User: The target is an ArsR family transcriptional regulator: MGDKDVWHYILPFPFETEKRRLIWSVLQSKVGKSLLMNMTLEGRTYQKDLINGTSYSNKSIIEYLKRMVSAGILEQGMERVATGKRKVRVRWYVPTNLGRWFILFLKPTEEIPPELVRKTIEEIFHVYASSIVEVSEEFGINIDVFREILNAEYNKTKKETAGRLASFHEKKPAS

The starting minibinder is: DERARRGLWRAMRAHLTLPDAEEGETGGEYERRLVAAYLAVQFALLVFLLARYAASREAERRRR

Where do they meet?

Model: The binder's first helix lies against target Phe13, Arg20, Trp24 and Phe105. Its second runs from target Phe15 and Leu11 past Trp101 to Pro114. All structures and outcomes here are computed predictions, untested by experiment.

User: How does Leu8Lys, Thr17Tyr, Val35Phe fare against the start, our incumbent?

Model: It is predicted to fare far worse. The original residues touch target Phe105, Trp24 and Phe15, respectively, and the mutant cannot be placed reliably. Charge beside an aromatic ring or crowding could be responsible.

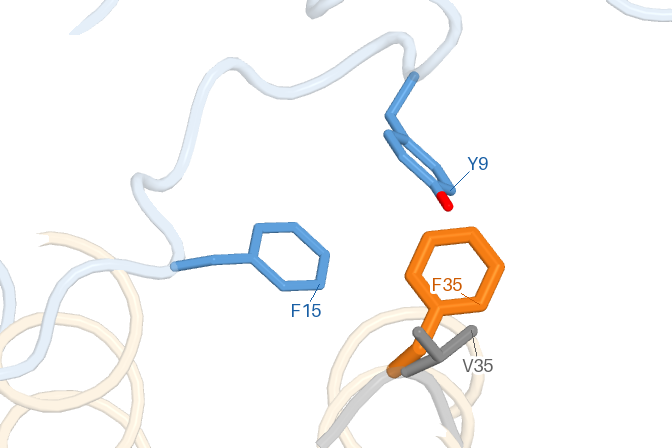
Val35Phe, overlaid on the earlier pose near target Tyr9 and Phe15, with the old side chain gray, the new orange and target residues blue. Throughout, dashed lines are the polar contacts of just the one model drawn; a bond that most other predictions lack is treated as absent in the text.

User: Does Leu45Phe weaken the interaction?

Model: No, the modelled interaction tightens, making this the incumbent. In the second helix, leucine meets target Leu11 and Trp101, while phenylalanine meets Trp101 and Ile124. The larger ring probably fills this hydrophobic patch better. Binder Gln42 also gains a hydrogen bond to target Tyr128.

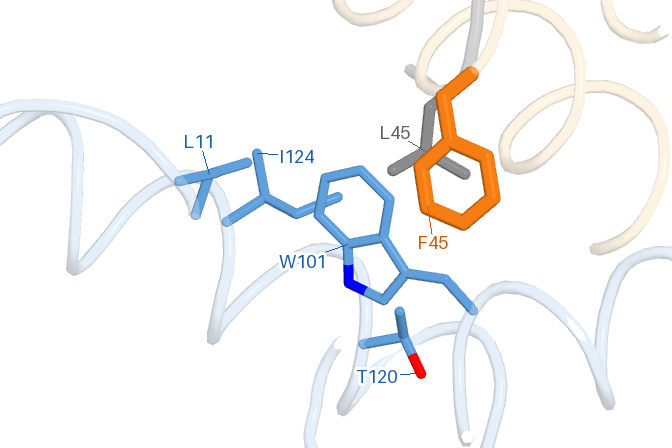
Leu45Phe among target Leu11, Trp101, Thr120 and Ile124.

User: Does His15Phe, Thr17Leu, Glu60Arg weaken binding?

Model: No, it strengthens predicted binding, and all three carry forward. Binder Phe15 keeps histidine's contacts with target Phe13 and Arg20 and adds the target's own Phe15. Binder Leu17 offers target Trp24 a greasier partner, while Arg60 removes a negative charge near target Glu115. The backbone at binder 16 and 18 gains hydrogen bonds to target Arg21. Any of the substitutions could contribute.

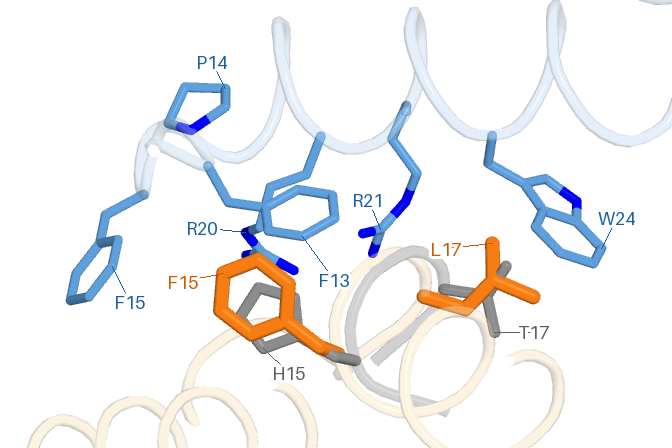
His15Phe and Thr17Leu with target Phe13, Phe15, Arg20, Arg21 and Trp24.

User: I'm deciding whether to order Asp1Leu, Leu16Glu, Gln42Met. Does it bind better or worse than the incumbent?

Model: Far worse; predicted binding drops sharply. Binder Leu16 nestles among target Phe13, Arg20, Ile23 and Trp24. Glutamate loses Phe13 and brings charge into a largely nonpolar pocket. Binder Met42 loses glutamine's hydrogen bond to the backbone of target Leu11, and Leu1 only grazes target Thr109. Burying a charge is a plausible cause, though not isolated.

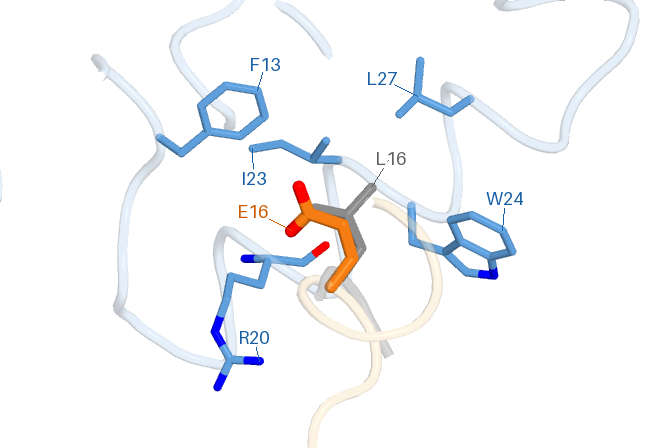
Leu16Glu among target Phe13, Arg20, Ile23 and Trp24.

User: Does Leu17Tyr bring about stronger binding?

Model: No, computed binding weakens. Both side chains rest on target Trp24, but neighbouring binder Leu16 loses its backbone hydrogen bond to target Arg20. The bulkier ring may shift the end of the helix.

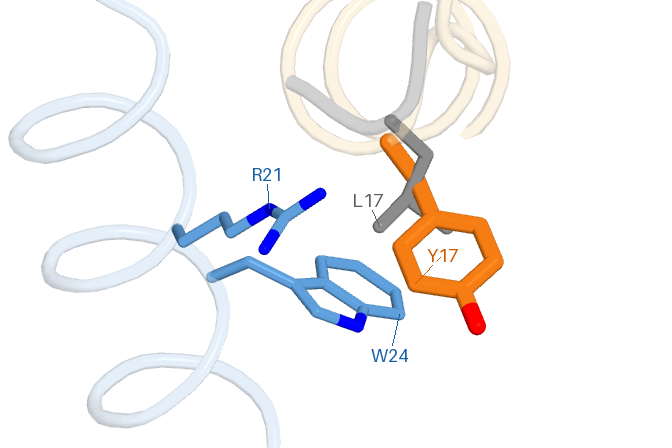
Leu17Tyr beside target Arg21 and Trp24.

User: Is binding better after Asp1Met, or not?

Model: Not better; it is predicted to be about unchanged, so Asp1 stays. This terminal aspartate has no steady partner, and methionine merely brushes target Thr109.

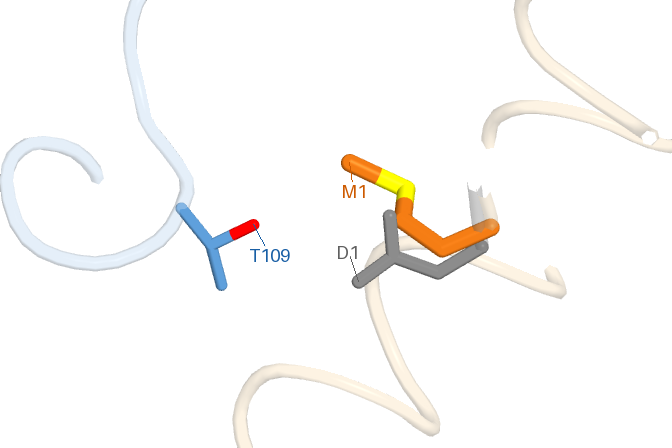
Asp1Met near target Thr109.

User: How does Trp9Tyr, Leu16Asp, Leu17Asp fare against the incumbent?

Model: It fares far worse in the prediction, with no dependable pose. Binder Trp9 ordinarily spans target Trp24, Leu27 and Phe105, and both leucines also touch Trp24. A smaller ring and two carboxylates probably suit this hydrophobic surface poorly.

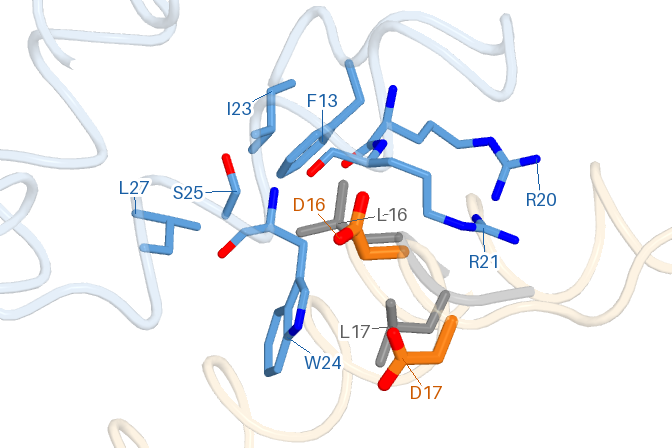
Leu16Asp and Leu17Asp, overlaid on the earlier pose near target Phe13, Arg20, Ile23 and Trp24.

User: Does Leu16Ile weaken the interaction?

Model: No, the modelled interaction is essentially unaffected, and leucine stays. Isoleucine reaches the same target residues, Phe13, Arg20, Ile23 and Trp24, suggesting that the pocket accepts different branching in a hydrophobe of equal size.

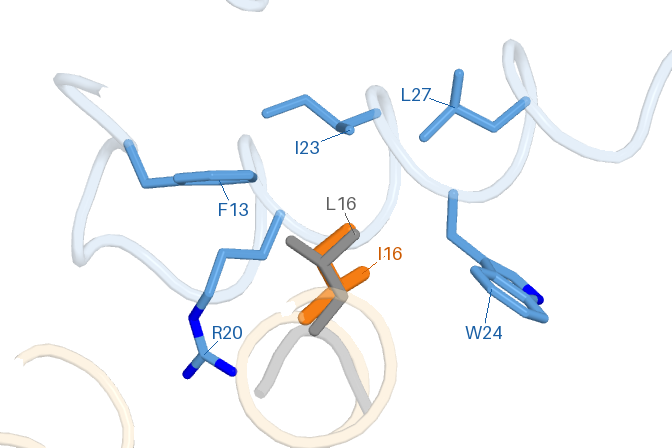
Leu16Ile among target Phe13, Arg20, Ile23 and Trp24.

User: Does Met12Arg, Leu16Met, Arg52Leu weaken binding?

Model: Yes, predicted binding falls greatly, and the mutant's placement is uncertain. In the incumbent, Met12 lies against target Phe13 and Phe105, Leu16 fills its pocket, and Arg52 meets target Thr109 and Ile112. Arginine between those aromatic rings may be costly, but the other substitutions could matter too.

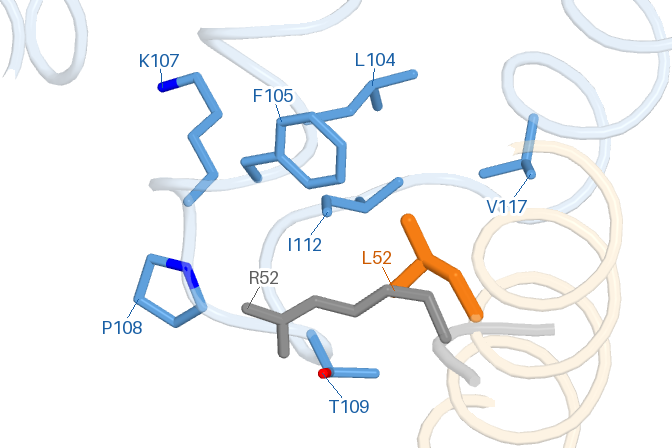
Arg52Leu near target Pro108, Thr109, Ile112 and Val117.

User: If I order Arg5Asp, Trp9Val, Phe15Trp, should I expect better or worse binding?

Model: Worse; expected binding drops. Binder Arg5 donates hydrogen bonds to the backbone of target Phe105 and Leu106, which aspartate cannot do. Valine seems too short to replace tryptophan against target Trp24, Leu27 and Phe105. Binder Trp15 keeps phenylalanine's partners, so the losses at 5 and 9 are likelier causes.

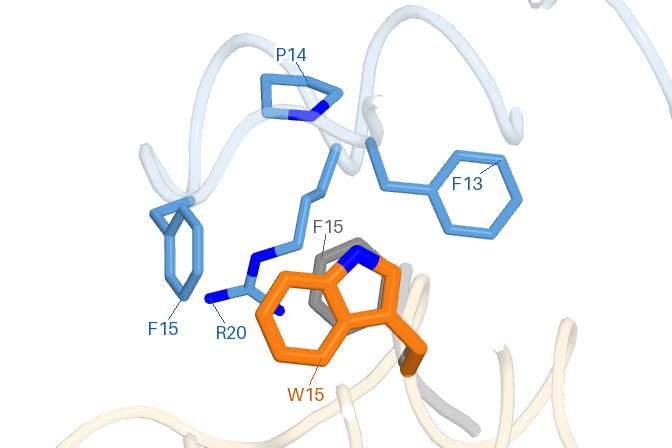
Phe15Trp with target Phe13, Pro14, Phe15 and Arg20.

User: Does Leu8Phe, Arg13Lys, Glu22Leu bring about stronger binding?

Model: Yes, stronger binding is predicted, and this mutant becomes the incumbent. Binder Phe8 retains target Phe105 and also reaches Leu11. Lysine, like arginine, lies on target Trp24, while binder loop position 22 has no steady contact either way. The ring's wider reach may explain the gain, though it is not tried alone.

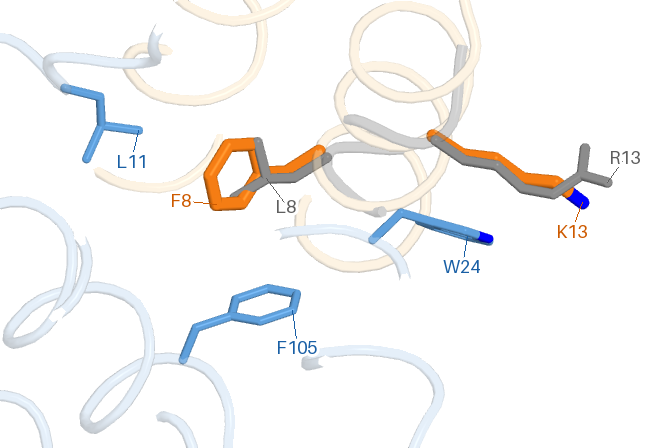
Leu8Phe and Arg13Lys with target Leu11, Trp24 and Phe105.

User: Is binding better after Arg5Lys, Pro19Ile, Val41Phe, or not?

Model: It is predicted to be far worse, and no trustworthy pose emerges. Binder Arg5 now hydrogen-bonds to target Thr109 and the backbone of Phe105 and Lys107, a network lysine may not match. Binder Pro19 skims target Arg21 and may shape the loop. Binder Val41 sits on target Phe13, where a ring might not fit.

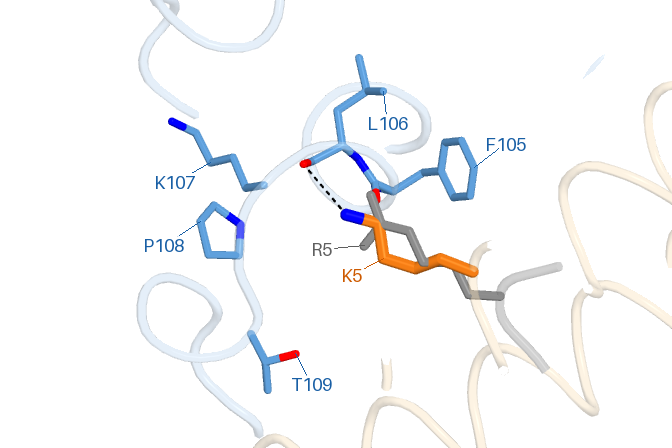
Arg5Lys beside target Phe105 through Thr109.

User: How does Ser56Tyr fare against the incumbent?

Model: About equally in the prediction, so serine stays. Either residue touches target Pro114, and the added ring finds no new partner.

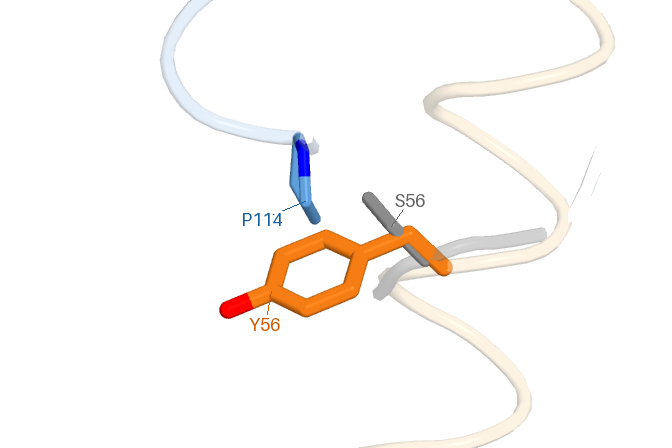
Ser56Tyr beside target Pro114, with the old binder overlaid on the new pose.

User: Does Lys13Arg, Phe15His, Leu17Thr weaken the interaction?

Model: Yes, the modelled interaction weakens greatly. All three restore starting residues. Binder positions 13 and 17 still touch target Trp24, but histidine gives up packing against target Phe15 while hydrogen-bonding to the backbone of Pro14. The backbone at binder 16 and 18 also loses its bonds to target Arg20 or Arg21. This supports hydrophobes at 15 and 17 without separating the three effects.

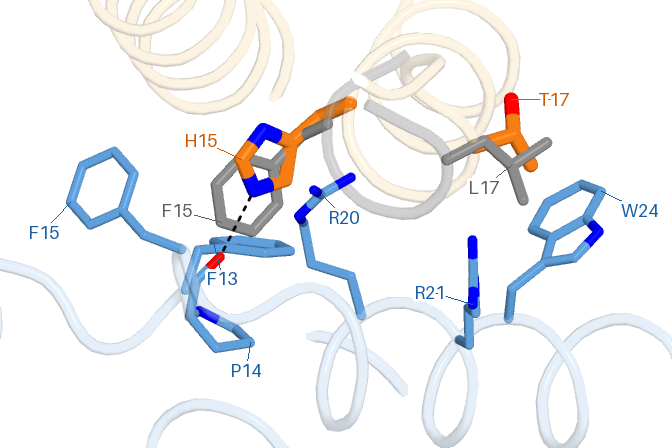
Phe15His and Leu17Thr with target Phe13, Pro14, Phe15, Arg20, Arg21 and Trp24.

User: Does Leu17Tyr weaken binding in the present incumbent?

Model: Yes, it is predicted to. Tyrosine keeps target Trp24 and adds Arg21, but binder Asp20 loses its hydrogen bond to target Thr17. In both backgrounds a nearby hydrogen bond disappears, suggesting that the ring disturbs the local fit.

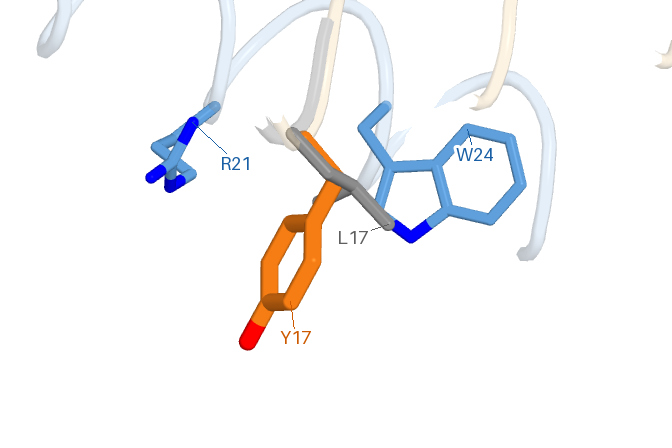
Leu17Tyr with target Arg21 and Trp24.

User: I'm considering ordering Asp20Gln, Leu50Val, Tyr53His. Does it bind better or worse?

Model: Worse; computed binding drops. Glutamine preserves the loop's hydrogen bond to target Thr17. In the second helix, however, valine loses leucine's contact with target Ile121, and histidine loses tyrosine's with target Arg118. The smaller side chains probably fall short.

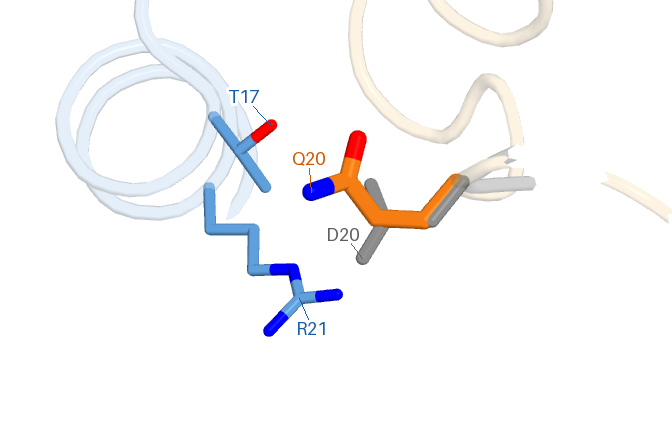
Asp20Gln near target Thr17 and Arg21, with the old binder overlaid on the new pose.

User: Which design is best overall?

Model: The one carrying Leu8Phe, Arg13Lys, His15Phe, Thr17Leu, Glu22Leu, Leu45Phe and Glu60Arg. It is predicted to bind far better than the start, with a confidently modelled interface.

Its sequence is: DERARRGFWRAMKAFLLLPDALEGETGGEYERRLVAAYLAVQFAFLVFLLARYAASREARRRRR

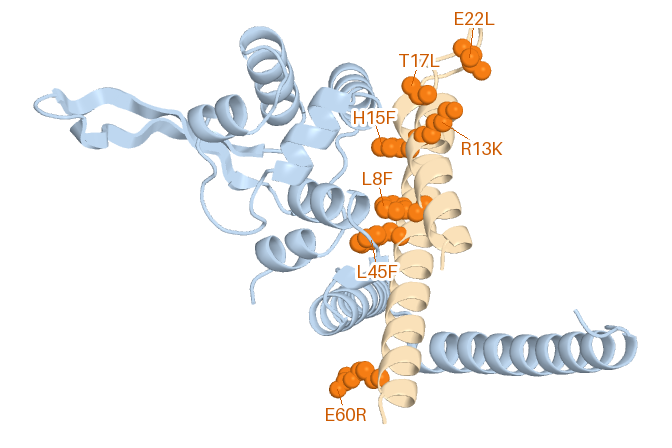
The final complex, with the target pale blue, the binder pale orange and side chains that differ from the start as orange spheres.

User: What does this target want from a binder?

Model: The predictions favor a broad hydrophobic face. On the first helix, binder Phe8, Trp9 and Met12 surround target Phe105, and binder Phe15 meets target Phe13 and Phe15. Leucine or isoleucine suits position 16, and leucine suits 17, both against target Trp24. On the second helix, phenylalanine at 45, against target Trp101 and Ile124, is the only gain shown in isolation. Binder Leu49, Leu50 and Tyr53 extend that face.

Around the edge, they favor hydrogen bonds: binder Arg5, Gln42 and Arg52 to the target's backbone, and the binder's backbone at 15, 16 and 18 to target Arg20 or Arg21.

They argue against tyrosine at binder 17 and show no benefit from the larger residues tried at 1 and 56. Less certainly, since these substitutions come in groups, they discourage charge at 8, 12, 16 and 17, smaller residues at 9, 50 and 53, bulky rings at 35 and 41, and replacing Arg5.